# Reading a minibinder interface on an FtsZ-domain protein

Our target is an FtsZ C-terminal domain-containing protein from Prevotellaceae: MKTERVNSLLAEIVSSQGFINIDQNDVDSFKANVGDIDAEKVSGKIEEIGVMLDNAISSIIERNDSKQVKGLLFVIRLPQDNCFMENINNIHEVIDKLGEELECKWGISTMDNLQNDQFELIVVIGF

We start from this 83-residue minibinder: MERRVFRFPVDPSWSKEEIEEFVEKYRKLVRRRLRSYRVKVLRMYAENGEVVVEVEGDEKDLERAYKAAEQLINFASMKKENR

Here is the predicted structure of the unmutated complex.
Amino acid sequence: MKTERVNSLLAEIVSSQGFINIDQNDVDSFKANVGDIDAEKVSGKIEEIGVMLDNAISSIIERNDSKQVKGLLFVIRLPQDNCFMENINNIHEVIDKLGEELECKWGISTMDNLQNDQFELIVVIGF
Amino acid sequence: MERRVFRFPVDPSWSKEEIEEFVEKYRKLVRRRLRSYRVKVLRMYAENGEVVVEVEGDEKDLERAYKAAEQLINFASMKKENR
């Protein structure tokens, strides 16, 4: 069910550890400032993070009747040996498309079992 | 409502110009991140080998905002060539 999936993904975000962490306080604050919440997990090649973040956001918005986005929360999971800001430099462009005043929290964590050119992304949108 | 100055040392090998470029590149991202903690960025600049962020917010929010800014600046300052 959607609610169980979203709650599971939010719990996974909080359990993700790395250089920029999202804790339960961050999730609780996010939930308090939005109405409906939907989420998606995607994976792929690091060079495609920006495109895949943009696509995930668009997909979530579309299946929620194109409602106005009130909040964005995401974590990018990267290989321990390839976790650098240079790999994700274009995320700010994607965030800016939603509005420069959009409240956004995001994190960067590492995963032991990723191939060096792979990433995993969990994206949460509040309406 | 309280004003405070956050200071974040960066790689001591960076020139003043490199720190200034870093500040220009990440000022918007830092401002957006701290806003999510209800903390306003007044100014962000390079000084004495540090990234300086002047902020305004409630005392209860400033501790979390400091940690949030620290995480972002530390991660953004890492380079592949230097690891």

Let's look at the site. The target offers a hydrophobic patch around F19, I20, F84, M85, W106 and I108, flanked by two acidic regions: its D23 and D26, and its stretch from D96 to E103. The binder meets this surface with two helices and a tail.

Each mutant is compared with the parent, meaning the best design so far, and residues are the binder's unless I assign them to the target. All the structures and effects on binding are computed, and none has been tested experimentally.

## 1. M1S+S36A

We make M1S+S36A on the binder, and predicted affinity increases relative to the starting design. Position 1 has no stable contact either way. On helix 1, S36 lies against target E103 and K105, while alanine keeps only the lysine contact. K28 also loses its salt bridge to target E100.

These contacts don't explain the gain, though alanine's preference for helices might. Both mutations carry forward.

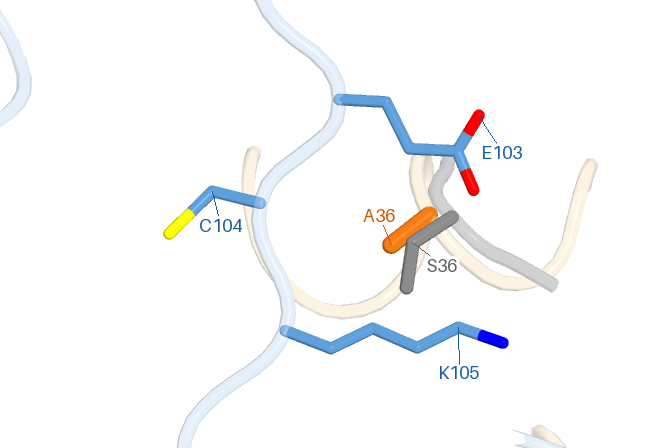
Here is S36A, with the old side chain in gray, the new one in orange, and target E103, C104 and K105 in blue. These views use one predicted model apiece and draw its polar contacts as dashes; the discussion ignores those that don't recur across predictions.

## 2. W14Y+D58R+Q71E

The W14Y+D58R+Q71E mutant's computed affinity for the target increases. Loop positions 14 and 58 make no lasting contact before or after. On helix 2, E71 does what glutamine did, resting on target I20 and hydrogen-bonding to the backbone of target N21. The contacts offer no clear cause, but this becomes our parent.

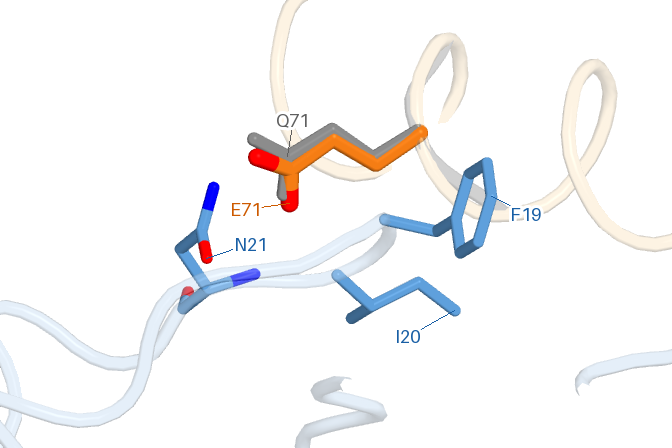
Q71E is shown beside target F19, I20 and N21.

## 3. E17K+Y66E

Applied to the parent, E17K+Y66E is predicted to be binding-neutral. Neither position, one on each helix, engages the target with either side chain, which probably explains why the charge changes pass unnoticed. We keep the parent.

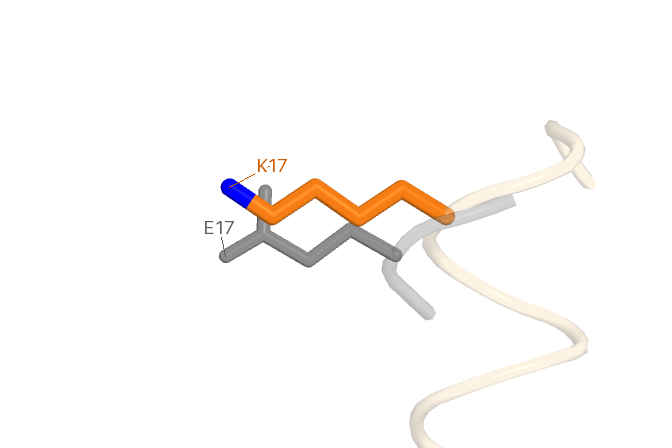
This is E17K, with no target residue near enough to draw.

## 4. R35I+E71K+L72F

In the model, R35I+E71K+L72F appears to impair binding severely. I35 trades a hydrogen bond to the backbone of target E100 for contact with target E101, and K71 loses the bond to target N21.

On helix 2, F72 reaches beyond target W106 to target I20 and M85, but L29 and Y37 lose their contacts. Perhaps the larger ring displaces helix 1. The parent stays.

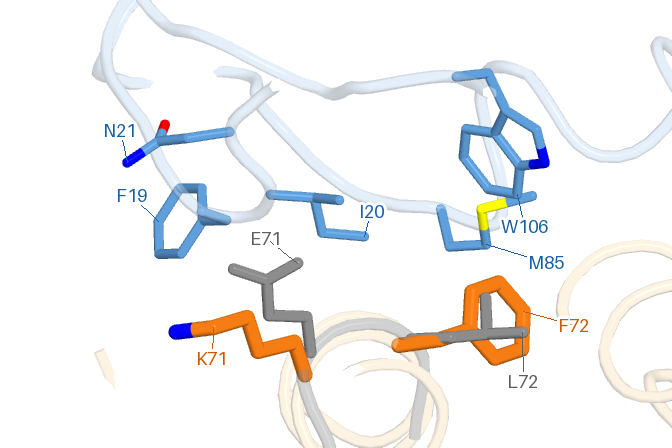
L72F+E71K is drawn with target I20, N21, M85 and W106.

## 5. R32E+R64E

We change the binder by R32E+R64E, and what follows is a large predicted impairment. In the parent, R32 on helix 1 lies along target I95 and bonds to the backbone of target G99 and L102. R64 on helix 2 forms salt bridges with target D23 and D26.

Now E32 sits near the like charge of target D96, and E64 has no stable partner. Acid facing acid is the likely problem, and we keep neither.

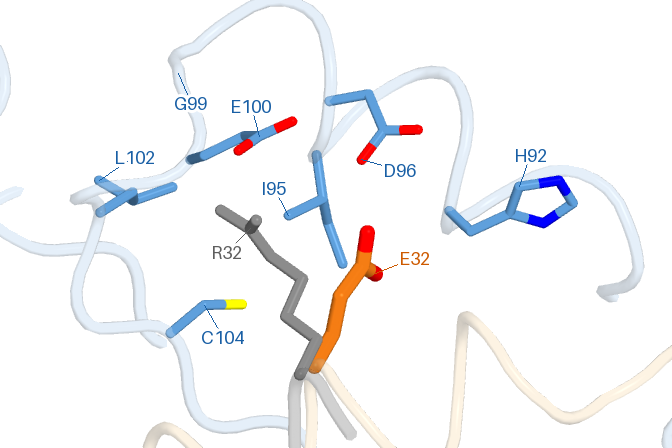
R32E appears among target I95, D96, G99 and L102.

## 6. E71Y+A76F

With E71Y+A76F on the binder, expected affinity falls far below the parent's. Originally E71 contacts target I20 and N21, while A76 on helix 2 touches target M85. Two aromatic rings may crowd these spots, but the mutant can't be placed reliably, so that remains a guess. We set it aside.

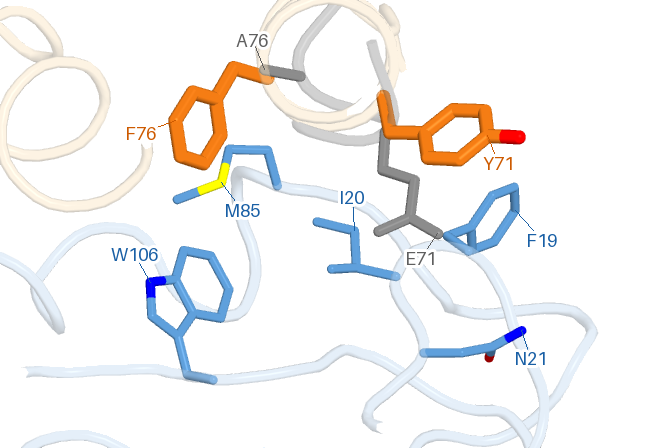
We see E71Y+A76F with target I20, N21 and M85.

## 7. A76F+M78F+K79Y

The A76F+M78F+K79Y mutant's modeled affinity drops sharply. F76 still touches target M85, and Y79 in the tail joins it. But where M78 nestled against target F19 and F84, F78 only grazes target C83. F75 and K80 also let go of target F84. The added bulk may unseat the tail, and the parent stands.

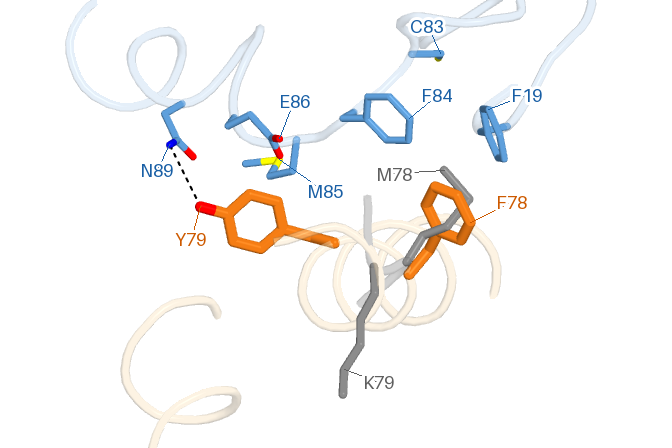
M78F+K79Y is shown with target F19, C83, F84 and M85.

## 8. L29S+R35L+Y37L

Applied to the parent, L29S+R35L+Y37L strongly disfavors predicted binding. All three sit on helix 1. S29 exchanges leucine's contact with target W106 for a hydrogen bond to target H92. The leucines at 35 and 37 cannot keep the hydrogen bonds to target E100 and D26. Lost packing and lost polar contacts could both contribute, and nothing carries forward.

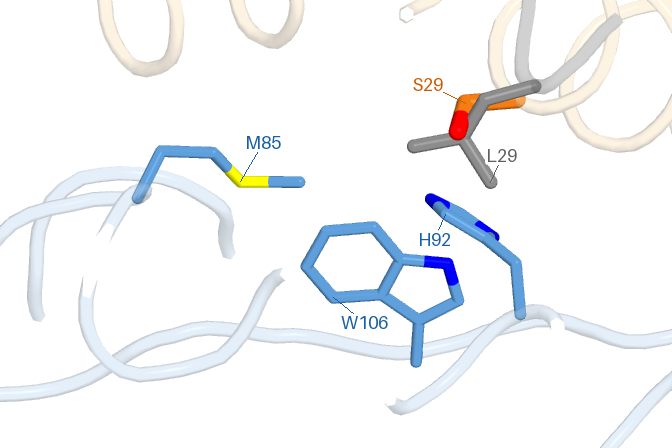
Here L29S appears with target M85, H92 and W106.

## 9. R35K+R64N+K80Y

The binder is changed by R35K+R64N+K80Y, and the computed result is weaker binding. K35 replaces the backbone bond to target E100 with a salt bridge to target E101. In the tail, Y80 keeps target F84 but loses target E86. N64 gives up target D23, N25 and D26, a plausible cost that we can't isolate. We stay with the parent.

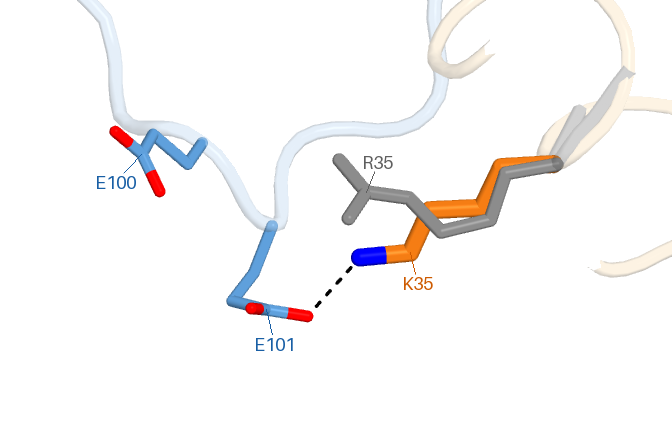
R35K is drawn beside target E100 and E101.

## 10. K25H+R32L+R38H

We put K25H+R32L+R38H on the binder, and predicted affinity decreases steeply. H25 on helix 1 gains a hydrogen bond to target N89, while loop residue 38 goes from a salt bridge to a hydrogen bond with target E103.

L32 rests on target H92, but its side chain cannot donate arginine's hydrogen bonds to the target backbone, which may be the bigger loss. The parent remains.

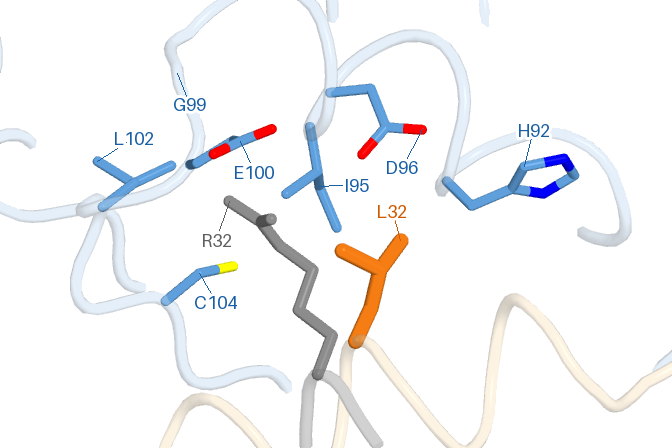
R32L is shown with target H92, I95, G99 and L102.

## 11. L29M+L72Y+F75N

The L29M+L72Y+F75N mutant's expected affinity is far lower. In the parent, L29 and L72 both lean on target W106, and F75 on helix 2 fits among target F19, I20, C83, F84, M85 and I108. A small polar asparagine probably suits that pocket poorly, although there is no trustworthy model of the new contacts. We drop this mutant.

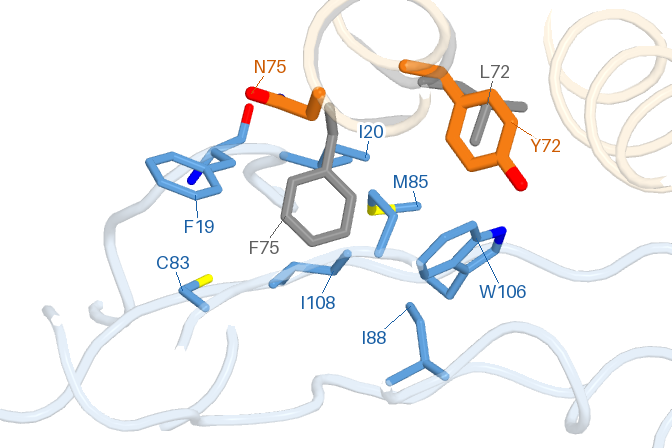
We see L72Y+F75N with target F19, M85, W106 and I108.

## 12. R32L+R35M+F75Y

R32L+R35M+F75Y appears to impair modeled binding greatly. Y75 stays in the pocket and bonds to the backbone of target C83, but loses target I20 and F84. L32 and M35 touch target H92 and E100, respectively, without the arginines' hydrogen bonds. R32L also featured in mutant 10, so we can't simply blame the tyrosine. The parent is unchanged.

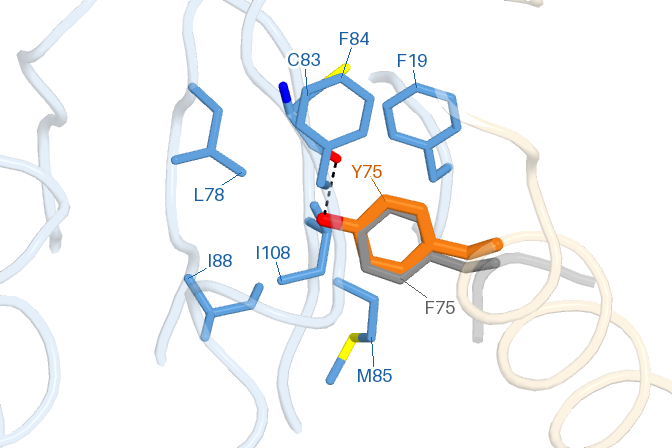
F75Y appears among target F19, C83, M85, I88 and I108.

## 13. L29M+F75I

Applied to the parent, L29M+F75I is predicted to disfavor binding heavily. M29 keeps target W106 and adds target M85 and H92. I75 holds on to target F19, M85 and I108 but no longer reaches target I20, C83 or F84. A short branched chain may fill this pocket less well than a flat ring. We keep neither mutation.

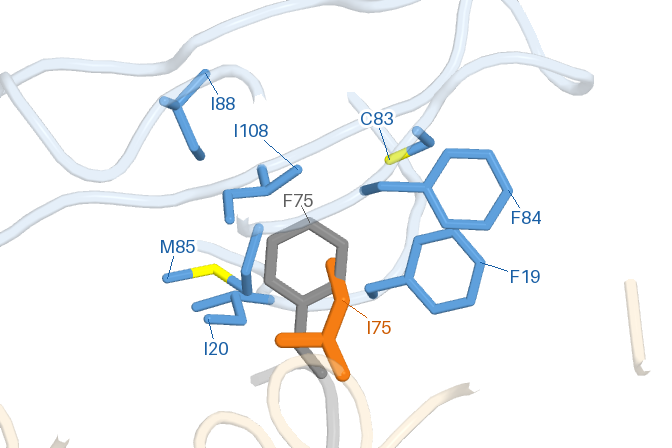
F75I is drawn with target F19, I20, C83, F84, M85 and I108.

## 14. R32I+E71N+M78F

We change the binder by R32I+E71N+M78F, and a large loss of computed affinity follows. I32 meets target H92 and I95 but lacks the backbone bonds. N71 merely brushes target F19, and F78 retains target F84 while losing target F19. With both helices and the tail altered, the cost may be shared. The parent stays.

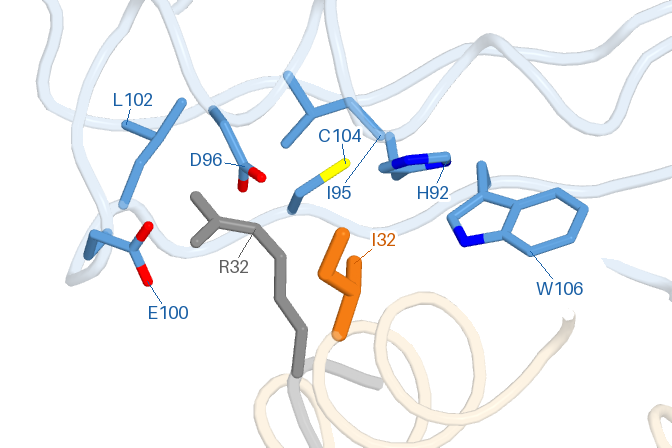
Here is R32I with target H92, I95 and D96.

## 15. R32Y+A36Y+E71N

With R32Y+A36Y+E71N on the binder, predicted affinity is much lower than the parent's. Y32 swaps arginine's backbone bonds for a hydrogen bond to target D96, and Y36 reaches the backbone of target D26. Yet N71 loses the bond to target N21, L29 leaves target W106, and Y37 leaves target D26. The new contacts apparently don't repay those losses, so we retain the parent.

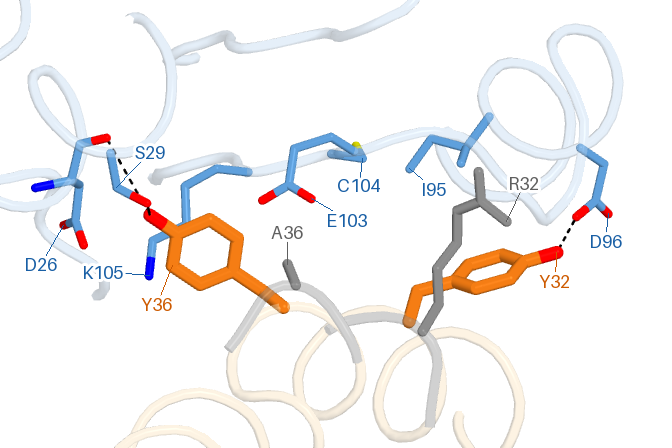
R32Y+A36Y is shown with target D26, I95, D96, E103 and K105.

## 16. R33H+Y37R+K79R

The R33H+Y37R+K79R mutant's predicted affinity increases. On helix 1, H33 gives up a hydrogen bond to the backbone of target W106, while R37 forms a salt bridge with target D26 where tyrosine made a hydrogen bond. Position 79 still has no stable contact.

Elsewhere, E71 adds a hydrogen bond to target N21 and L72 gains target I20, though positions 36 and 37 lose target K105. The new charge pair is an attractive explanation, but the mutations arrive together, and we keep all three.

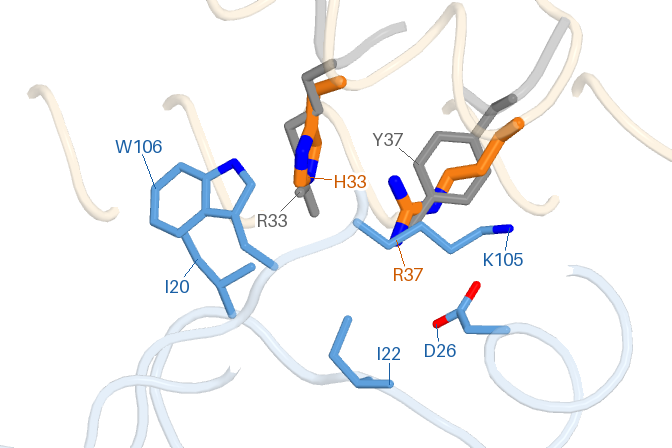
R33H+Y37R appears with target I20, D26, K105 and W106.

## What this target asks of a binder

The best design overall combines mutants 1, 2 and 16, and is predicted to bind far better than the start: SERRVFRFPVDPSYSKEEIEEFVEKYRKLVRRHLRARRVKVLRMYAENGEVVVEVEGREKDLERAYKAAEELINFASMRKENR

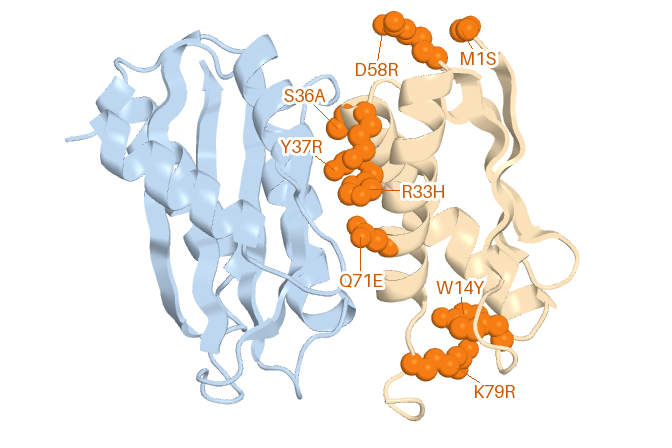
The final complex shows the target in pale blue and the binder in pale orange, with side chains that differ from the start as orange spheres.

Every mutant changes several residues, so our lessons are inferences. At the hydrophobic center, the predictions favor phenylalanine at 75, leucines at 29 and 72 against target W106, a small alanine at 76, and flexible methionine at 78 against target F19 and F84. Beside these, glutamate at 71 suits target I20 and N21.

At the acidic edges, they favor arginine: at 37 and 64 toward the target's D23 to D26 region, and at 32 and 35 toward its D96 to E101 stretch, where a long side chain can both pack and donate hydrogen bonds.

They disfavor acidic or hydrophobic replacements for those arginines, a smaller residue at 75, and extra aromatic bulk along the contact face of helix 2 and the tail, even when it brings new contacts.